# Editing a minibinder against an F-box associated domain-containing protein

The surface covered by the binder was a stretch of beta strands and adjoining loops, where aromatic and aliphatic side chains lay among charged and polar ones. It belonged to the target, an F-box associated domain-containing protein from Candidatus Curtissbacteria.

Target sequence, possibly a single domain: MHDIDFRVFFGYYEVVDYEIVIDEPIKVWVMFDQGIFPIAMNWRRKLVKFEKLVFIGTRRVGDVKFLNLVCSSDAANFELEYNSDNYSWKVKKVMPRE

Starting minibinder, 81 residues: DEEDEESAEASQRRHDRFRRRYAPYLDRFFEAVERRINAGEEDDDELERATVTFRTEDGREVTAPASYDLEGFFRALERLQ

Backbone model:
């Protein structure tokens, strides 16, 4: 079975063995100190703490600037998207740590 | 090469050091926030307005807002001085 049950993923028996598309709104505890630095997110009432900012890039769609970030937790990498026009966050996908 | 004094890597390492400096306090803060989430009495917007209380390693108590911008958290830590 290649699908990961989200409850198992965010419970005590988390297994991430391939990329999973999520594309959901989230809330992020973020530090704005000479840039943007995600500290943790609340996703589906689960607190996910980030240990590292692996990648940050900028993408424009029309007049809207998006930041795409890859953040590492203790169990997985997460791709986040920040909309700088309306200050909202999405988690785009979860990926195995390498 | 006429690049700036600091690479993107160096900038990321500075932020990483900053995060590690506050990690013990952030860990305790997020434990308290997580308990509020798990209690299930508040939605995410109500949680943002809530306060949490946590204990430092030296035993002092800190009460801080659970707000996502972390400004209240840092102000609460300043008062330990």
């Amino acid at each position: 079975m290649h699908d990961i049950d989200f409850r198992v993923f965010f419970g005590y028996y988390e297994v991430v063995d391939y990329e999973i598309v999520i594309d959901e709104p989230i809330k992020v505890w973020v530090m704005f100190d000479q840039g943007i630095f995600p500290i943790a997110m609340n996703w589906r009432r689960k607190l996910v703490k980030f240990e590292k900012l692996v990648f940050i890039g900028t993408r424009r769609v029309g007049d809207v600037k998006f930041l795409n970030l890859v953040c590492s937790s203790d169990a997985a990498n997460f791709e986040l998207e920040y909309n700088s026009d309306n200050y909202s966050w999405k988690v785009k996908k979860v990926m195995p740590r390498e | 090469d006429e690049e700036d004094e600091e690479s993107a890597e160096a900038s990321q390492r500075r932020h990483d050091r900053f995060r590690r400096r506050y990690a013990p306090y952030l860990d305790r803060f997020f434990e308290a926030v997580e308990r509020r989430i798990n209690a299930g009495e508040e939605d995410d917007d109500e949680l943002e307005r809530a306060t949490v209380t946590f204990r430092t390693e030296d035993g002092r108590e800190v009460t801080a807002p659970a707000s996502y911008d972390l400004e209240g958290f840092f102000r609460a830590l300043e008062r330990l001085q």

All structures and binding changes here were computed, not measured. Each round edited the template, meaning the best binder up to that point, and edits were carried forward only where stated.

## Round 1

The edits p.Tyr68Ser and p.Leu70Ile fell in a binder loop. Tyr68 had lain across target Lys27, Val28 and Trp29 and made a main-chain hydrogen bond with target Val30; Leu70 had touched the same tryptophan. Should the pair be adopted, the prediction ran, the target would be held far more weakly.

No reliable binding arrangement emerged, so the new contacts could not be read. Losing the broad tyrosine ring or branching the side chain at 70 nearer the backbone may have unsettled the loop.

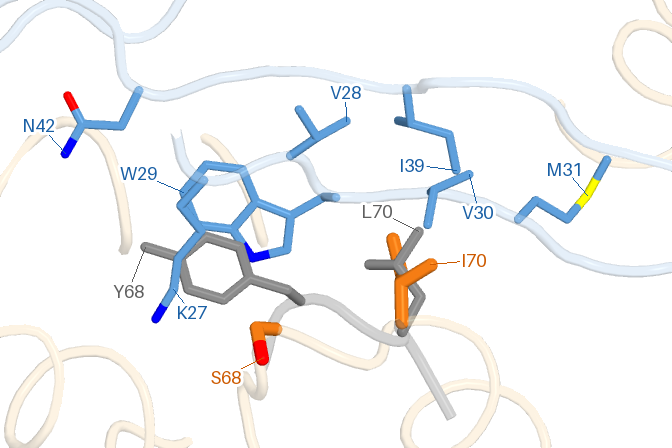
Edits p.Tyr68Ser and p.Leu70Ile, with old side chains gray, new ones orange, and target Lys27, Val28, Trp29, Val30, Met31, Ile39 and Asn42 blue. In every panel, a dashed line is a polar contact in that particular model; the text follows the consensus of the predictions, so the two can differ.

## Round 2

Binder Phe18, in helix 1, had rested against target Met31, and loop residue Ser67 had hydrogen-bonded through its backbone to target Trp29. Scored p.Phe18Ile with p.Ser67Phe. Predicted verdict: a large loss.

Ile18 touched target Met31 and Asp33, and Phe67 kept the backbone bond. Contacts came and went elsewhere, with binder Asp44 losing its salt bridge to target Arg45, but none clearly explained so steep a drop.

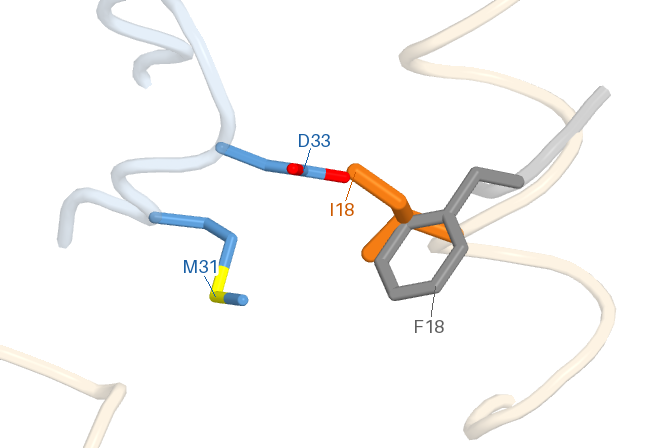
Edit p.Phe18Ile beside target Met31 and Asp33.

## Round 3

This round paired p.Ile37Asn with p.Ser67Gly. Ile37, in helix 1, had met target Arg45 through packing and a backbone hydrogen bond, while Ser67 had bonded to target Trp29. With these edits, the binder was expected to bind much less tightly.

Asn37 gained a hydrogen bond to target Asn42 as binder Asp44 lost its own. Gly67 only grazed the tryptophan, and binder Tyr68 lost its bond to target Val30. Polar competition or a floppier loop could have been responsible.

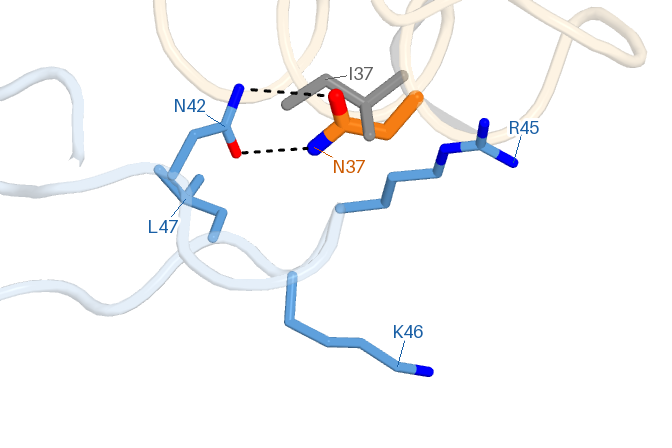
Edit p.Ile37Asn among target Asn42, Arg45, Lys46 and Leu47.

## Round 4

The edits were p.Ile37Val, at the contact with target Arg45, and p.Tyr68Arg, replacing the ring over target Lys27, Val28 and Trp29. The variant's modelled interaction roughly kept the strength of the template, which was retained.

Val37 touched target Asn42, Arg45 and Lys46. Arg68 covered the same residues as tyrosine, though without the main-chain bond. Valine probably preserved enough nonpolar surface, and arginine's long chain and flat tip may have stood in for the ring.

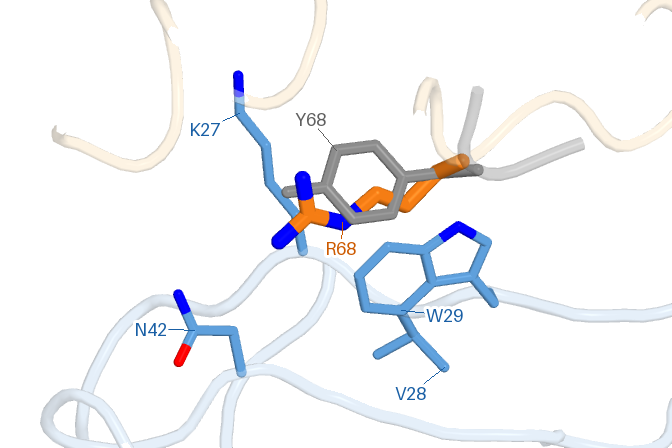
Edit p.Tyr68Arg with target Lys27, Val28, Trp29 and Asn42.

## Round 5

Binder Glu48, in helix 2, had only brushed target Lys27, and Phe74, in helix 3, had no lasting partner. Engineered into the template, p.Glu48Pro and p.Phe74Tyr greatly loosened predicted binding.

Neither new residue engaged the target, so the contacts offered little explanation. Proline lacks the amide hydrogen used in helical bonding and may have distorted helix 2, though the added tyrosine hydroxyl could also have mattered.

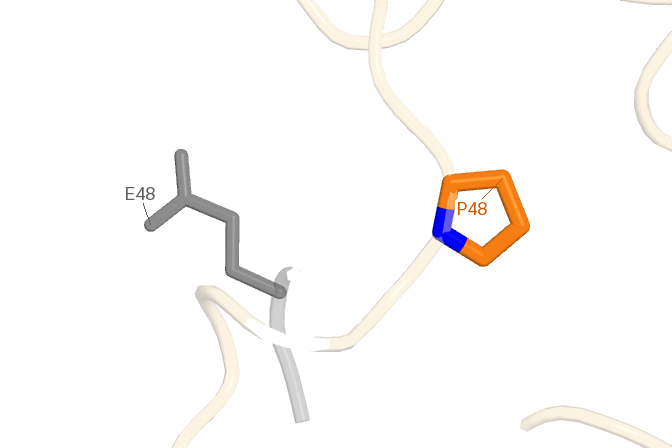
Edit p.Glu48Pro, with the old binder overlaid on the new pose and no target residue near enough to draw.

## Round 6

In helix 1, p.Arg14Lys changed a residue that had skimmed target Gln34, and p.Phe18Ala removed the ring against target Met31. Should both be adopted, the target was predicted to be held about equally tightly, so the template stood.

Lys14 still skimmed the glutamine, while Ala18 scarcely reached target Met31 and Asp33. The ring appeared dispensable, casting suspicion on p.Ser67Phe in round 2, although isoleucine could have carried its own cost.

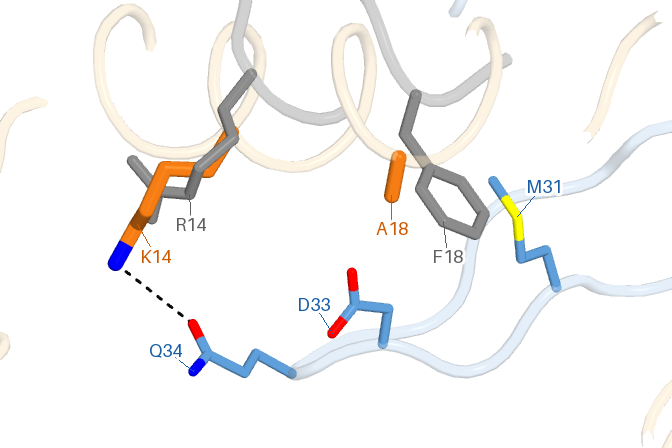
Edits p.Arg14Lys and p.Phe18Ala near target Met31, Asp33 and Gln34.

## Round 7

Binder Glu34, in helix 1, had leaned on target Leu47; the binder's own Leu47, in helix 2, had grazed target Asn42. Scored p.Glu34Arg with p.Leu47Ile. Computed verdict: about neutral, template unchanged.

Arg34 lightly touched target Leu47 and Lys49, and Ile47 brushed target Arg45. Binder Val33 now met the target leucine, perhaps compensating. The tolerated reversal suggested that charge at binder position 34 mattered little.

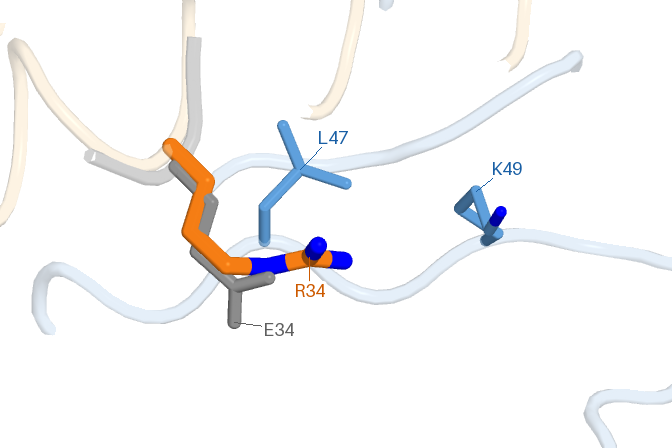
Edit p.Glu34Arg beside target Leu47 and Lys49.

## Round 8

Next came p.Arg19Met and p.Glu42Leu. Arg19, in helix 1, had touched target Phe37 and Glu51 and hydrogen-bonded to the backbone of target Phe50; loop residue Glu42 had bonded through its backbone to target Arg45. With both edits, the binder was expected to bind about as tightly, and neither was kept.

Met19 and Leu42 made no persistent contact, and binder Asp44 lost its salt bridge. These polar links apparently added little net benefit, perhaps because water competes well for such groups.

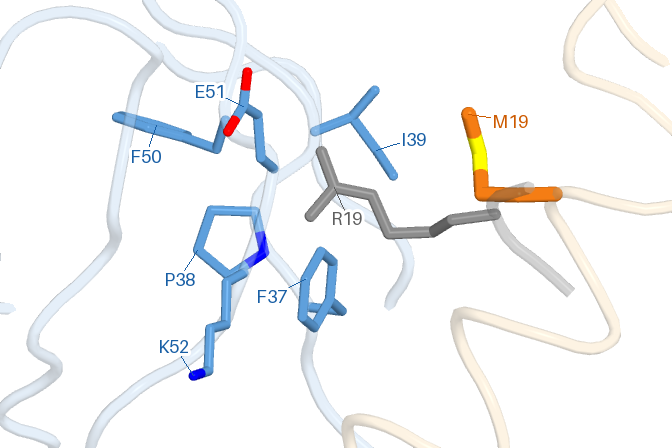
Edit p.Arg19Met with target Phe37, Pro38, Ile39, Phe50, Glu51 and Lys52.

## Round 9

The edits p.Phe18Leu and p.Tyr68Thr replaced the rings lying, respectively, on target Met31 and along target Lys27 to Trp29. The variant's predicted interaction lost much of its strength against the template.

The binder could not be placed with confidence. Since alanine had been tolerated at 18, the likelier cause was threonine at 68, too short to cover the strand as tyrosine or arginine had.

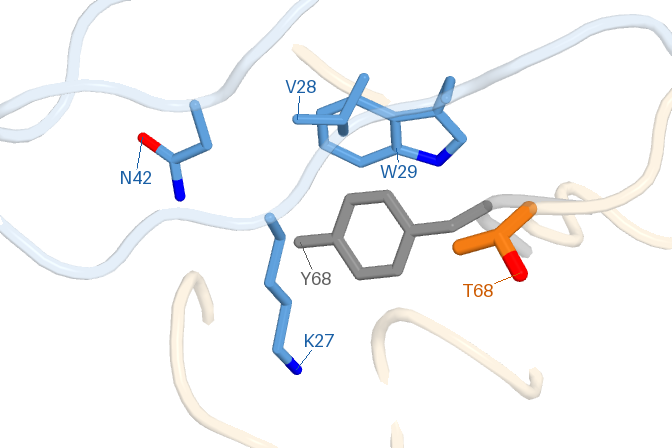
Edit p.Tyr68Thr with target Lys27, Val28, Trp29 and Asn42.

## Round 10

Binder Asp27, in helix 1, had made glancing contact with target Lys49, and Leu70 had sat against target Trp29. Built into the template, p.Asp27Ser and p.Leu70Tyr sharply loosened computed binding.

Ser27 had no stable partner, and Tyr70 left the tryptophan, merely brushing target Val30. A rigid ring may have fitted poorly there, although removing a negative charge near the lysine could have contributed.

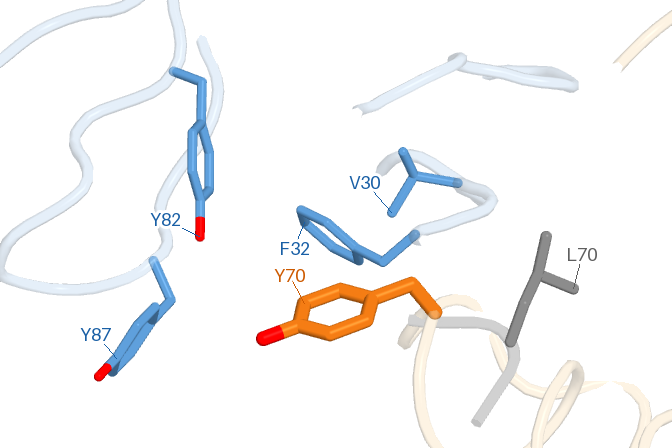
Edit p.Leu70Tyr, with the old binder overlaid on the new pose, near target Val30, Phe32, Tyr82 and Tyr87.

## Round 11

The edit p.Leu26Phe changed a helix 1 residue that had hardly reached target Ile39, and p.Leu70Met changed the loop residue against target Trp29. Should these be adopted, the target was predicted to be held more tightly. Both entered the template.

Phe26 settled against target Ile39. Met70 contacted target Trp29, Val30 and Ile39, adding a main-chain hydrogen bond with that valine. Binder Val33 and Ile37 picked up target Leu47 as binder Glu34 released it, and binder Phe74 reached target Met31. The larger ring and flexible, unbranched methionine plausibly filled this nonpolar patch better, though their contributions could not be separated.

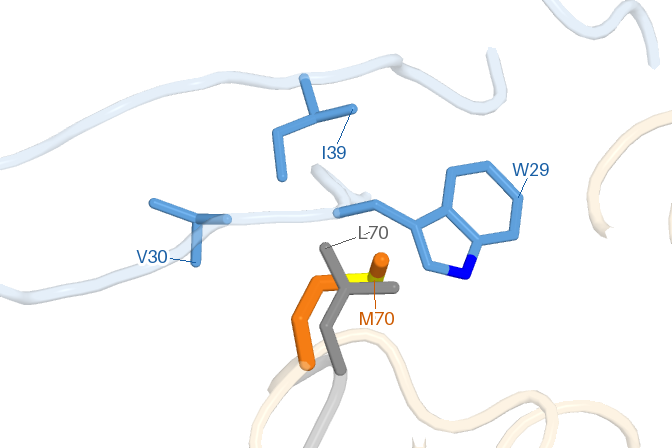
Edit p.Leu70Met with target Trp29, Val30 and Ile39.

## Round 12

In binder helix 1, Ser11 had grazed target Leu53, while Phe30 had nestled among target Trp29, Ile39, Ala40, Leu47 and Lys49. Scored p.Ser11Phe with p.Phe30Trp. Predicted verdict: loss.

Phe11 made only faint contacts, and Trp30 kept its predecessor's neighbours. However, binder Val33 and Ile37 left target Leu47, and the template's salt bridge from Asp27 to target Lys49 broke. The bulkier indole may have nudged the helix out of place.

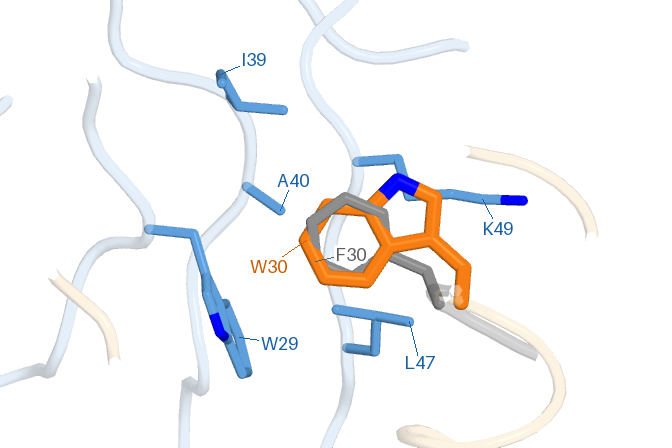
Edit p.Phe30Trp among target Trp29, Ile39, Ala40, Leu47 and Lys49.

## Round 13

The edits were p.Ile37Asp and p.Glu42Gln. Both old residues had made backbone hydrogen bonds to target Arg45, and Ile37 had also pressed against that arginine and target Leu47. With this pair, the binder was expected to bind less tightly.

Asp37 and Gln42 only skimmed the arginine, with no salt bridge from the new acid. Together with the valine and asparagine results, this suggested that binder position 37 needed nonpolar packing, even beside a positive charge.

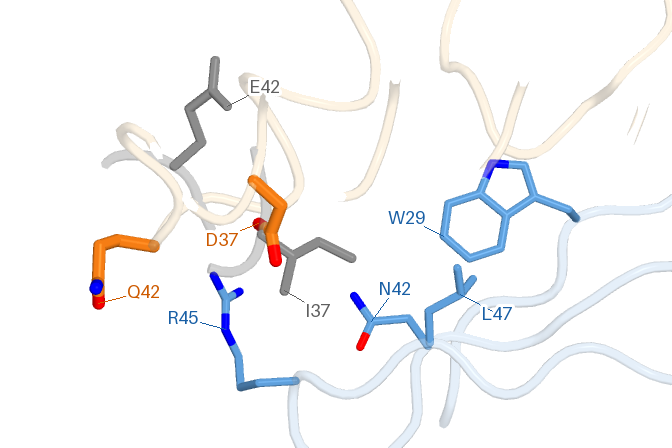
Edits p.Ile37Asp and p.Glu42Gln near target Trp29, Asn42, Arg45 and Leu47.

## Round 14

This round combined p.Tyr68Asp and p.Met70Phe. Between them, the old loop residues had covered target Lys27 to Val30, Ile39 and Asn42. The variant's modelled interaction lost a great deal of strength against the template.

The binder shifted, Asp68 and Phe70 retained only target Trp29, and their main-chain bonds to target Val30 vanished. A short acid at 68 and a stiff ring at 70 may each have hindered pairing with the strand.

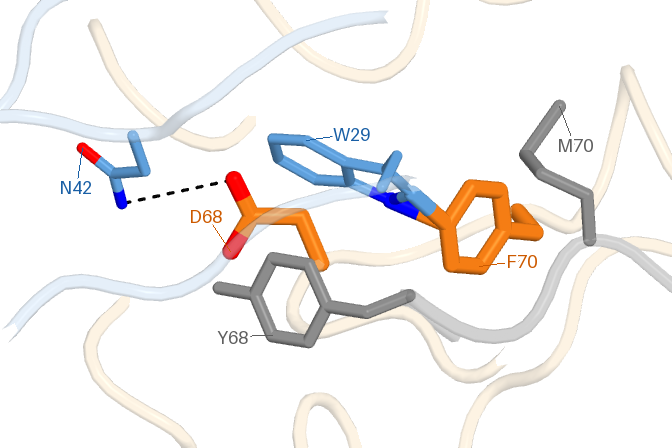
Edits p.Tyr68Asp and p.Met70Phe, with the old binder overlaid on the new pose, beside target Trp29 and Asn42.

## Round 15

The binder's N-terminal Asp1 had no regular target contact, whereas Phe30 had occupied the patch around target Trp29 and Ile39. Engineered into the template, p.Asp1Lys and p.Phe30Trp greatly loosened predicted binding.

Lys1 remained unengaged and Trp30 kept the same partners, but the binder moved, separating its Phe26 from target Ile39 and its Asp27 from target Lys49. This repeat strengthened the inference that tryptophan was too large, although the contacts did not establish why the loss exceeded that of round 12.

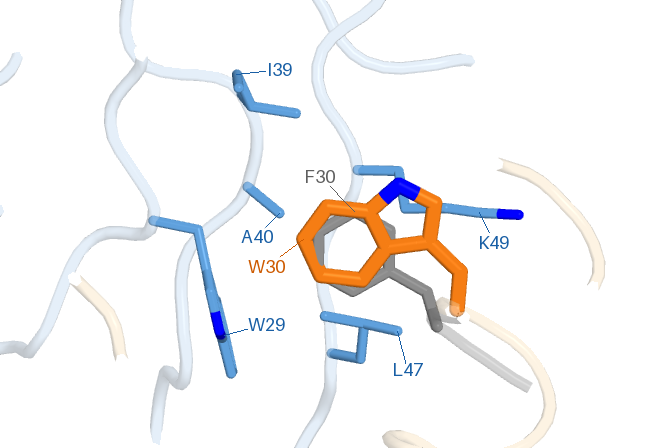
Edit p.Phe30Trp with target Trp29, Ile39, Ala40, Leu47 and Lys49.

## Round 16

The edit p.Asp27Asn changed the salt-bridge partner of target Lys49, and p.Tyr68Ser replaced the residue spanning target Lys27, Val28, Trp29 and Asn42. Should both be adopted, the target was expected to be held more weakly.

Asn27 lost the bridge. Ser68 kept the main-chain bond to target Val30 but no longer reached target Val28 or Asn42. Lost charge, reduced coverage or both probably accounted for the decline.

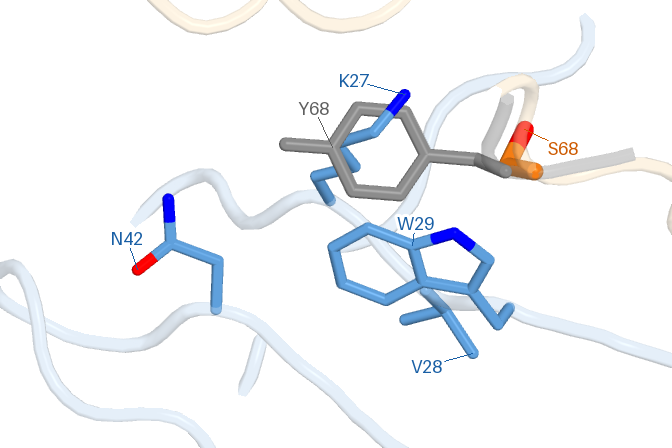
Edit p.Tyr68Ser with target Lys27, Val28, Trp29 and Asn42.

## Round 17

Binder His15, in helix 1, had touched target Phe37 and hydrogen-bonded to the backbone of target Pro38; Glu71, in helix 3, had no consistent contact. Scored p.His15Phe with p.Glu71Arg. Predicted verdict: gain, and both joined the template.

Phe15 gave up the hydrogen bond but lay against target Phe37, Pro38, Lys52 and Leu53. Arg71 reached target Met31, and binder Gln12 bonded to the backbone of target Val54. Broader nonpolar contact from the phenyl ring, the long arginine chain or both was the likely benefit.

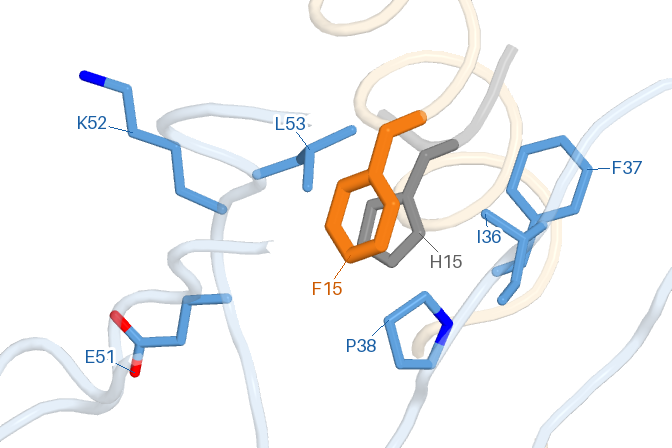
Edit p.His15Phe among target Ile36, Phe37, Pro38, Glu51, Lys52 and Leu53.

## The resulting design

The best design carried p.His15Phe, p.Leu26Phe, p.Leu70Met and p.Glu71Arg. Its interface was confidently modelled, and its predicted binding was far better than that of the starting design.

Final sequence: DEEDEESAEASQRRFDRFRRRYAPYFDRFFEAVERRINAGEEDDDELERATVTFRTEDGREVTAPASYDMRGFFRALERLQ

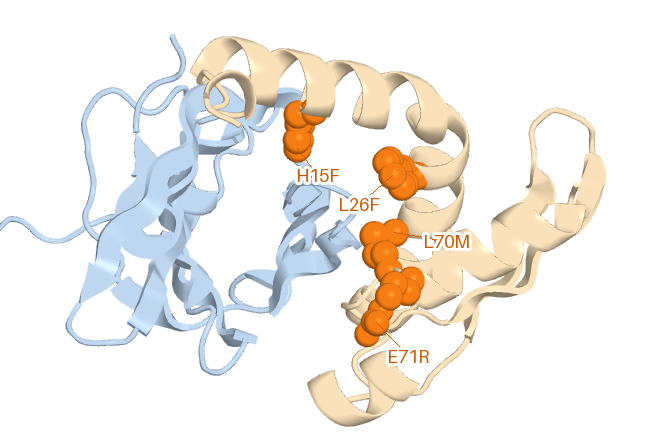
The whole final complex, with the target pale blue, the binder pale orange and side chains differing from the start shown as orange spheres.

## What this target wants from a binder

The predictions favored nonpolar coverage of target Trp29, Ile39 and Leu47, extending toward target Phe37 and Leu53. Binder helix 1 supplied it with phenylalanines at 15, 26 and 30 and aliphatic residues at 33 and 37. The binder loop did best with a long, flat-ended side chain at 68 and flexible methionine at 70, pairing its backbone with target Val30. Binder Asp27 facing target Lys49, and binder Arg71 against target Met31, also belonged to the favored arrangement. Because edits came in pairs, each individual preference remained an inference.

Binder positions 14, 18, 19, 34, 42 and 47 each tolerated a substitution. The predictions disfavored designs carrying tryptophan at 30, small polar residues at 37, proline at 48, glycine or phenylalanine at 67, short side chains at 68, or isoleucine or aromatic rings at 70.